# Designing a minibinder against an antitoxin domain protein

The target is the antitoxin Xre/MbcA/ParS-like toxin-binding domain-containing protein from Parazoarcus communis.

Target sequence: MCLRDTAAMKLTRRRAMDCETLPDFSRLSEDERASYIDELAHDVWSDSDAAVQYLTTPSKHFGGVSPVDISRSSDGASKVCIQLFRLYYGIFQ

Starting binder sequence: NEDIKKIAEIANKILKSMKEGDREKALKDLAELIKIIEKVSPEEVIEVFLPVLKKGKKKDRFEFLDLIQFDIPGPLARKLWKAVVKL

Computed backbone of the complex, before any changes:
Amino acid sequence: MCLRDTAAMKLTRRRAMDCETLPDFSRLSEDERASYIDELAHDVWSDSDAAVQYLTTPSKHFGGVSPVDISRSSDGASKVCIQLFRLYYGIFQ
Amino acid sequence: NEDIKKIAEIANKILKSMKEGDREKALKDLAELIKIIEKVSPEEVIEVFLPVLKKGKKKDRFEFLDLIQFDIPGPLARKLWKAVVKL
Repeated sequence: MCLRDTAAMKLTRRRAMDCETLPDFSRLSEDERASYIDELAHDVWSDSDAAVQYLTTPSKHFGGVSPVDISRSSDGASKVCIQLFRLYYGIFQ
Repeated sequence: NEDIKKIAEIANKILKSMKEGDREKALKDLAELIKIIEKVSPEEVIEVFLPVLKKGKKKDRFEFLDLIQFDIPGPLARKLWKAVVKL
């Protein structure tokens, strides 16, 4: 078991938080990475308008590139995924 | 109360610095803001931030959120984003 079993983690186990189901982004296409990050963001925010706003807002954290745009690369998708986990859990920095 | 007033004042300073392109000054003020946020409930923080952000332009609101979102608790950041989107 890679993750603690909490109520919040039980809700996310159907999604990207199951460490055995996290994709190898390097094996995905740009569109597949974008689709994965889009679904994860919608799960994290639980609000489509907020998720879309996050995904499309240029971020200084990404050098002025939006999360949706940077997530087209394998490294970018990994960075956005880590940010989404930080936003969801709030205890990892 | 005094902490709430100070949070609003610092938020306005951060917004001004960002509009002027002075990110370094904004980050200094953010460090001060974070210390005071610990003294106030998340609900009070949101109630203070929304009027301050509503005065500015839409893009300024999301630049502010981008600046602070990973230095405040994740649940607070999510609630704040949702509230700002509905402005």

All structures here are predicted, and every binding outcome is computed from them rather than measured.

## 1. R23E

Introduced into the baseline (the best design so far, here the starting binder), R23E produces no net change in predicted binding. R23, in the binder's second helix, rests against target K60, whereas the glutamate only grazes it. An acidic side chain near a lysine looks attractive on paper, but no salt bridge appears. The original contact probably contributes little, and the baseline keeps its arginine.

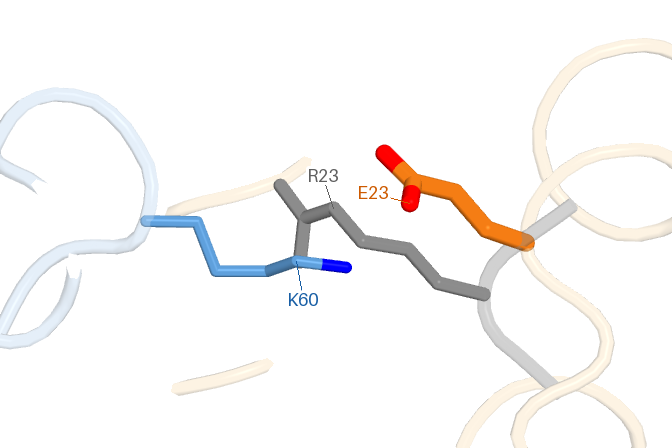
R23E beside target K60, with the old side chain in gray, the new one in orange and the target in blue. Each close-up shows one of several predicted models, with close polar atoms joined by dashes; the text counts only contacts that most of the models share.

## 2. V85F

The predicted effect of V85F on affinity is strongly detrimental. V85, in the binder's fifth helix, nestles against D49, A50 and Q53 on a target helix. With phenylalanine there, the complex can no longer be modelled with confidence. Valine is compact, and the likely explanation is that an aromatic ring needs more room than this close approach allows. V85 stays.

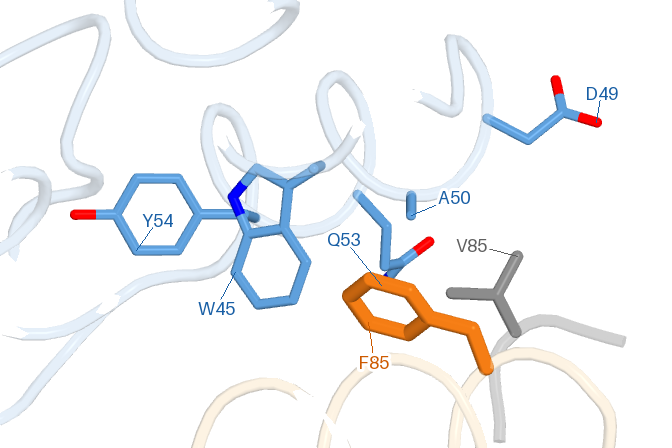
V85F with target W45, D49, A50, Q53 and Y54.

## 3. K58M

Predicted binding worsens with K58M. K58, in the binder's fourth helix, makes only glancing contact with target Q53, yet the methionine variant has no reliable placement on the target. Methionine keeps a long, flexible chain but removes the positive charge. So faint an original contact does not explain the loss, and the mutation is dropped.

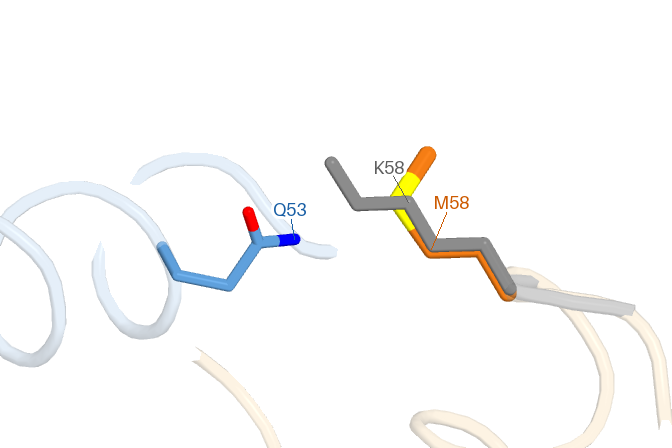
K58M near target Q53.

## 4. R78M

R78M leaves a weaker binder, according to the prediction. R78, in the binder's fifth helix, lies against target V44, W45, L87 and Y88 and hydrogen-bonds to the backbone of L87 and Y88. The methionine variant's binding mode is uncertain. Methionine can imitate the nonpolar stem of arginine but cannot donate hydrogen bonds, which suggests that hydrophobic contact alone is insufficient here. The baseline retains R78.

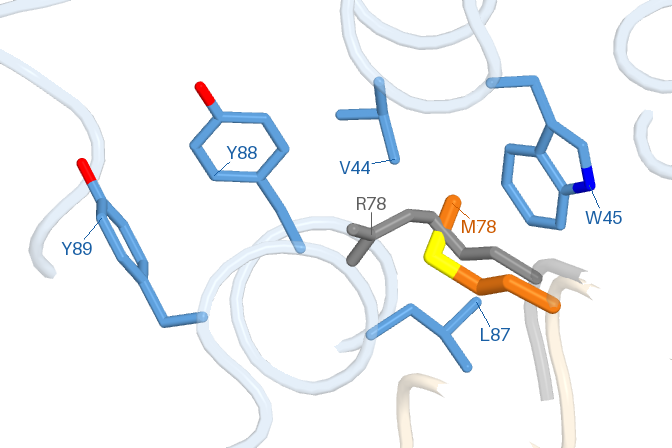
R78M with target V44, W45, L87, Y88 and Y89.

## 5. R78E

With R78E in place, binding is predicted to be much weaker than for the baseline. No dependable complex emerges, so we reason from what the binder gives up. Arginine's guanidinium group donates hydrogen bonds to the backbone of target L87 and Y88. Glutamate is shorter and negatively charged, and as an acceptor it is a poor partner for backbone carbonyl oxygens. It probably replaces neither those bonds nor the contact with V44 and W45, and it is discarded.

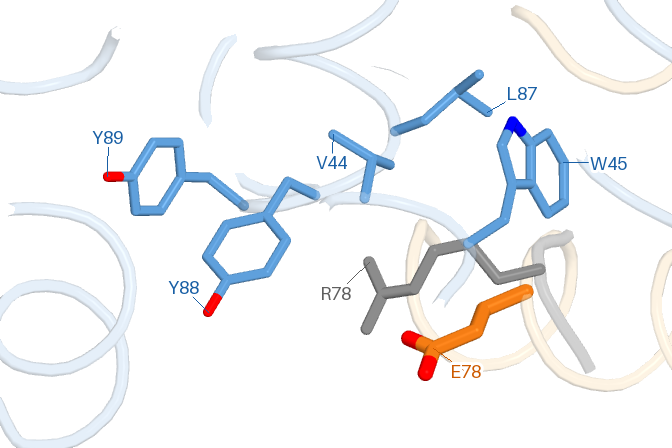
R78E, with the variant laid onto the baseline's pose, beside target V44, W45, L87, Y88 and Y89.

## 6. R23K

Carrying R23K, the binder is essentially unchanged in predicted binding. Lysine preserves the positive charge but loses the contact with target K60 and finds no lasting substitute. Since both charge reversal and this conservative swap are tolerated, binder position 23 appears to be peripheral. The baseline is unchanged.

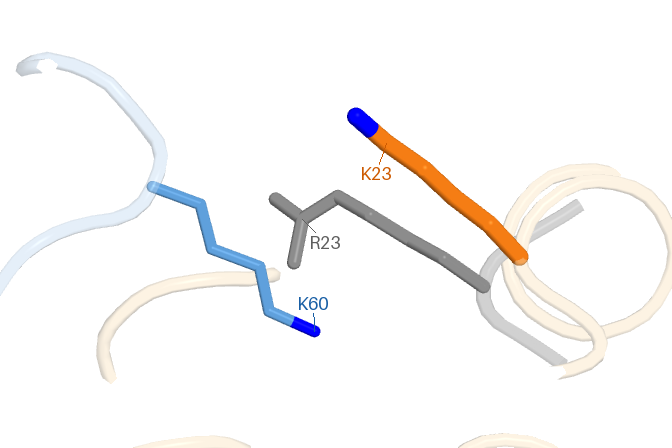
R23K near target K60.

## 7. F62Q

Introducing F62Q produces a large loss in predicted binding. F62, in the binder's fourth helix, leans on target Q53, and the glutamine variant cannot be placed with confidence. A phenyl ring offers a broad, rigid face to a neighbouring side chain, which flexible glutamine lacks. The ring may also help brace the binder's own helices. F62 is kept.

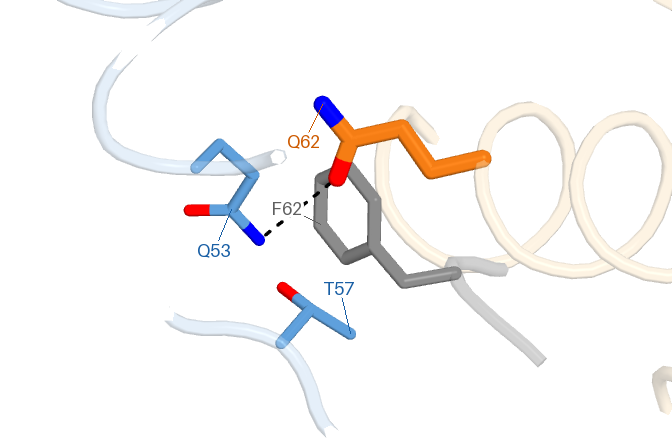
F62Q with target Q53 and T57.

## 8. R78Q

The expected effect of R78Q on affinity is severely detrimental, and again the bound arrangement is uncertain. Glutamine can donate hydrogen bonds, but it is neutral and may be too short to reach the backbone of target L87 and Y88. Taken with methionine and glutamate, this suggests that binder position 78 needs arginine's combination of a long stem and a charged donor tip. The milder loss with methionine would fit its preserving some of the nonpolar contact. Arginine remains.

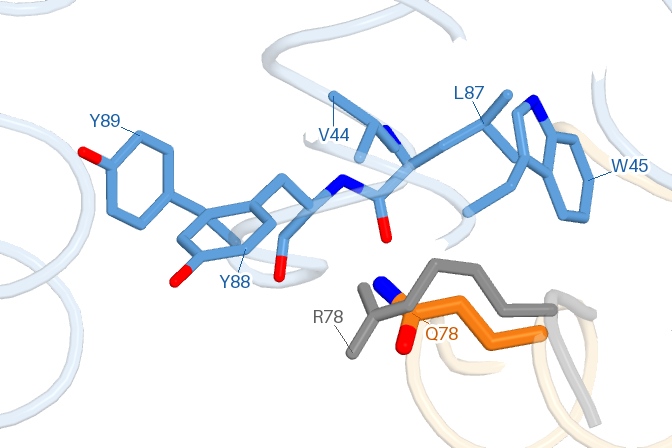
R78Q, superimposed on the baseline's pose, with target V44, W45, L87, Y88 and Y89.

## 9. W81N

Predicted binding worsens sharply with W81N. W81, in the binder's fifth helix, spreads its indole across target W45, Q53, Y54 and T57. The asparagine variant yields no trustworthy model of the complex. A small polar side chain presumably leaves this partly aromatic surface uncovered, giving up much of the benefit of burying it. The mutation is not carried forward.

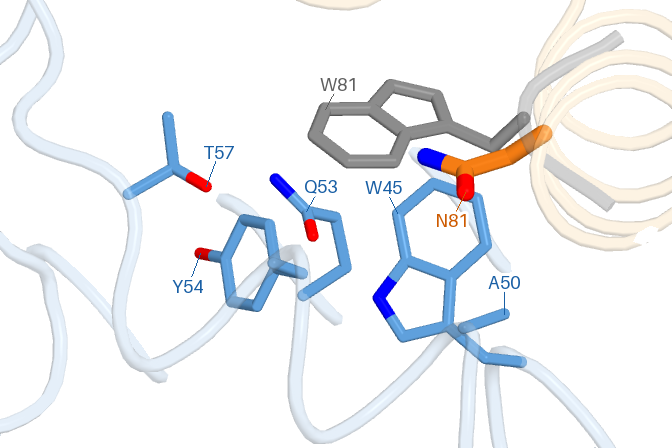
W81N with target W45, A50, Q53, Y54 and T57.

## 10. F70I

F70I leaves a binder predicted to be about as good as the baseline. F70 sits in the loop after the binder's fourth helix and touches target Q83, R86 and L87. Isoleucine keeps Q83 and picks up H61 while losing R86 and L87. One hydrophobic side chain seems able to stand in for another here, with no need for a ring. With nothing gained, F70 stays.

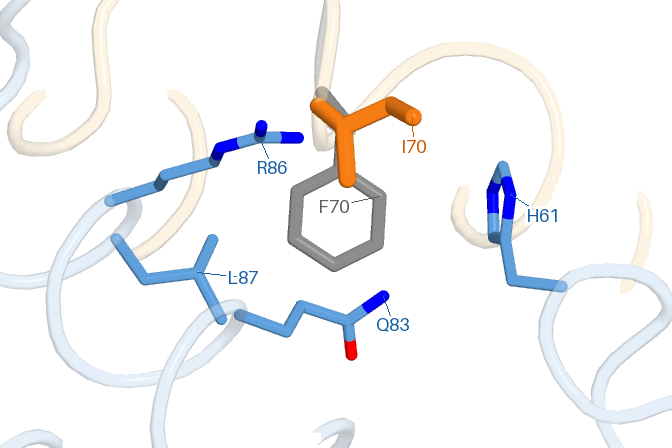
F70I with target H61, Q83, R86 and L87.

## 11. V85Y

With V85Y in place, modelled binding is far weaker than for the baseline. The valine's snug fit against target D49, A50 and Q53 gives way to a complex of doubtful geometry. Tyrosine adds a hydroxyl that could in principle suit these polar neighbours, yet it fares poorly, as phenylalanine does. Their shared bulk is the likeliest cause, and the binder keeps V85.

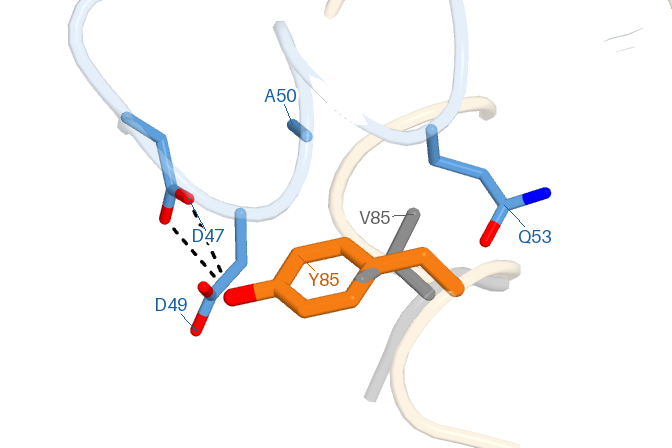
V85Y with target D47, D49, A50 and Q53.

## 12. P75A

Carrying P75A, the binder is predicted to bind much as the baseline does. P75, near the start of the binder's fifth helix, just brushes target L87, while alanine has no persistent target contact. Elsewhere, binder K82 comes to rest against target W45. These small shifts may offset each other, or neither may matter much. The proline is retained.

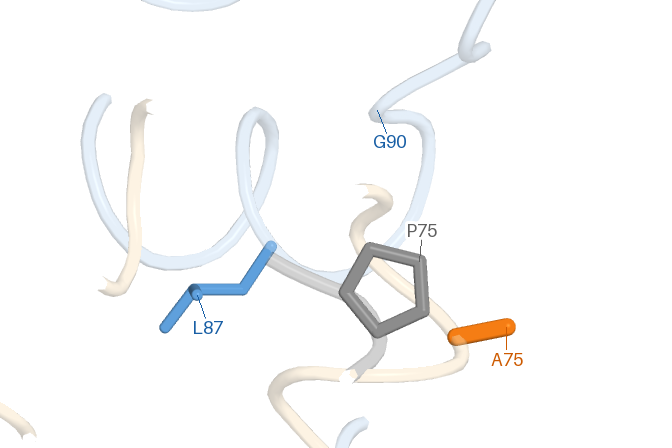
P75A near target L87 and G90.

## 13. Q69I

Introduced into the baseline, Q69I produces a gain in predicted binding. Q69, in the binder's fourth helix, only skims target Y54 and L87, and isoleucine likewise makes just a light contact with L87. The contacts therefore do not account for the gain. One possibility is that a nonpolar side chain suits these hydrophobic surroundings better than an amide, which is costly to shield from water without a hydrogen-bond partner. The Q69I variant becomes the new baseline.

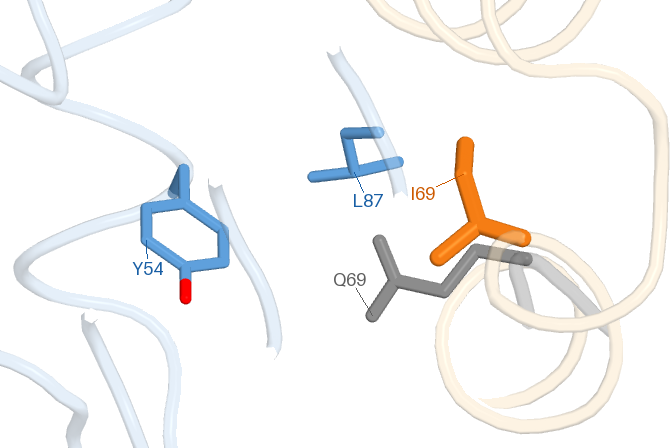
Q69I with target Y54 and L87.

## 14. E38K

No effect on affinity is expected from E38K. This position in the binder's second helix has no sustained contact with the target as either glutamate or lysine. Even a charge reversal can pass unnoticed when the side chain has no partner across the interface. The baseline keeps E38.

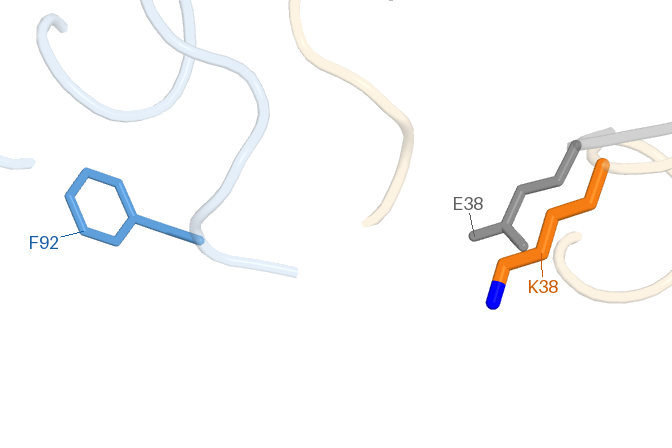
E38K with target F92.

## 15. F62M

Predicted binding worsens greatly with F62M. Methionine at binder position 62 still lies against target Q53, just as phenylalanine does, so the contacts alone do not explain the drop. Both a polar and a hydrophobic flexible chain now fare badly here, which points to the shape and rigidity of the ring as the useful features. Touching the same residue need not mean fitting it equally well. F62 stays.

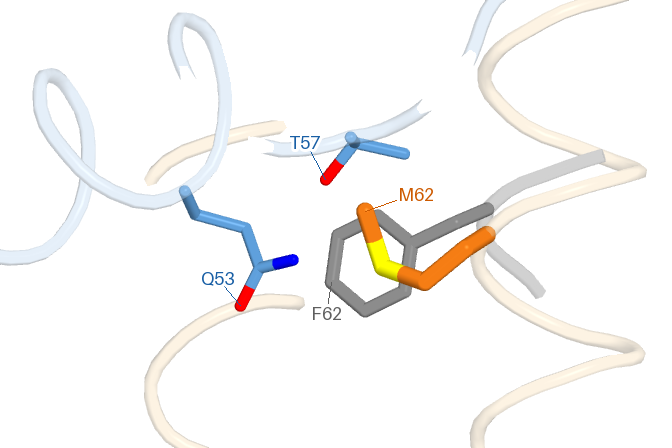
F62M with target Q53 and T57.

## 16. W81Y

W81Y leaves a stronger binder in the prediction. In the current baseline, binder W81 contacts target W45, A50, Q53 and Y54 and hydrogen-bonds to the backbone of A50. Tyrosine covers the same residues but bonds to the backbone of Y54 instead, and binder I69 now settles against target W45.

Unlike asparagine, tyrosine preserves a large aromatic face. Its slimmer ring and differently placed donor may allow a closer fit, both for itself and for I69. W81Y joins Q69I in the baseline.

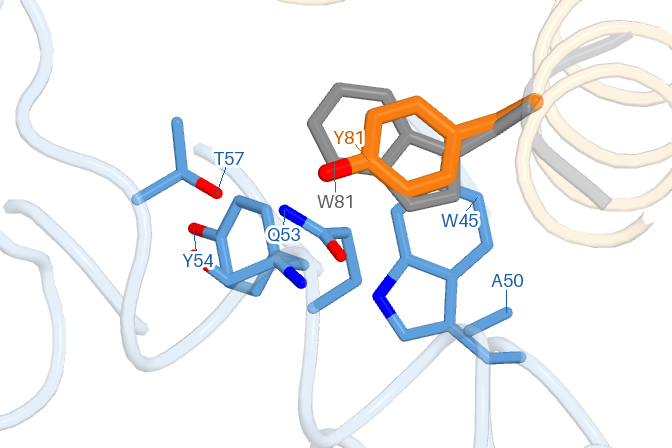
W81Y with target W45, A50, Q53, Y54 and T57.

## 17. F70E

With F70E in place, predicted binding is weaker than for the baseline. Binder F70 now lies against target Y54, H61, Q83 and L87. Glutamate keeps H61 and Q83, adds a hydrogen bond to Q83 and forms a salt bridge with R86, but loses Y54 and L87. Elsewhere, binder Y81 loses its contact with target A50, and binder K82 its hydrogen bond to the backbone of target W45.

New polar bonds must repay the cost of taking a charge out of water, and here they apparently fail to make up for the lost interactions. Given that isoleucine is tolerated in trial 10, this position seems to prefer nonpolar character. F70 is kept.

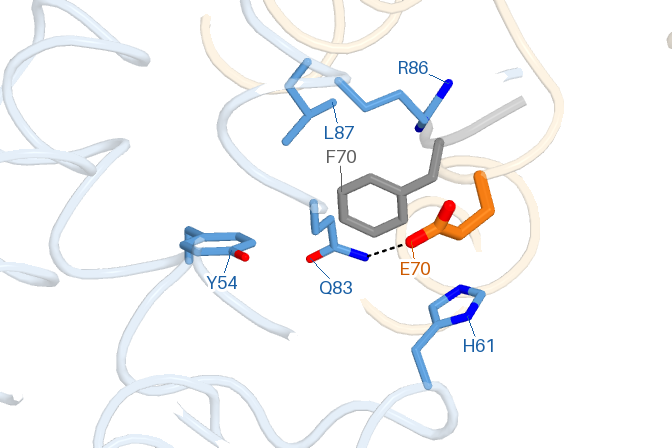
F70E with target Y54, H61, Q83, R86 and L87.

## The best design

The best design carries Q69I and W81Y. It is predicted to bind far better than the starting binder, and its interface is modelled with confidence.

Final binder sequence: NEDIKKIAEIANKILKSMKEGDREKALKDLAELIKIIEKVSPEEVIEVFLPVLKKGKKKDRFEFLDLIIFDIPGPLARKLYKAVVKL

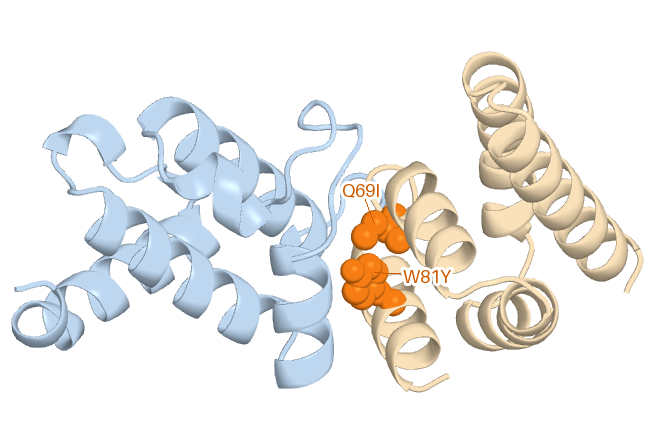
The whole final complex, with the target in pale blue, the binder in pale orange and the mutated side chains, I69 and Y81, as orange spheres.

## What this target wants from a binder

The predictions favor an interface built on the binder's fourth and fifth helices and the loop between them. Position 78 is best served by arginine, which covers target V44 and W45 while bonding to the backbone of L87 and Y88. Position 81 calls for an aromatic ring over target W45, A50, Q53 and Y54, with tyrosine preferred to tryptophan. Phenylalanine is favored at 62, against target Q53, and compact valine at 85, against D49, A50 and Q53. Nonpolar side chains suit 69, where isoleucine meets target W45, and 70, where phenylalanine and isoleucine perform similarly.

In the final model, binder D66 also hydrogen-bonds to target S59 and the backbone of K60, binder K82 bonds to the backbone of target W45, and binder P73 touches target F92. These positions are untested, so their importance is unknown. Binder positions 23, 38 and 75 tolerate the mutations tried.

The predictions argue against aromatic bulk at 85, a small polar residue at 81, flexible replacements for the ring at 62, and methionine, glutamine or glutamate at 78. They also disfavor methionine in place of K58, and glutamate at 70, even though it forms a salt bridge.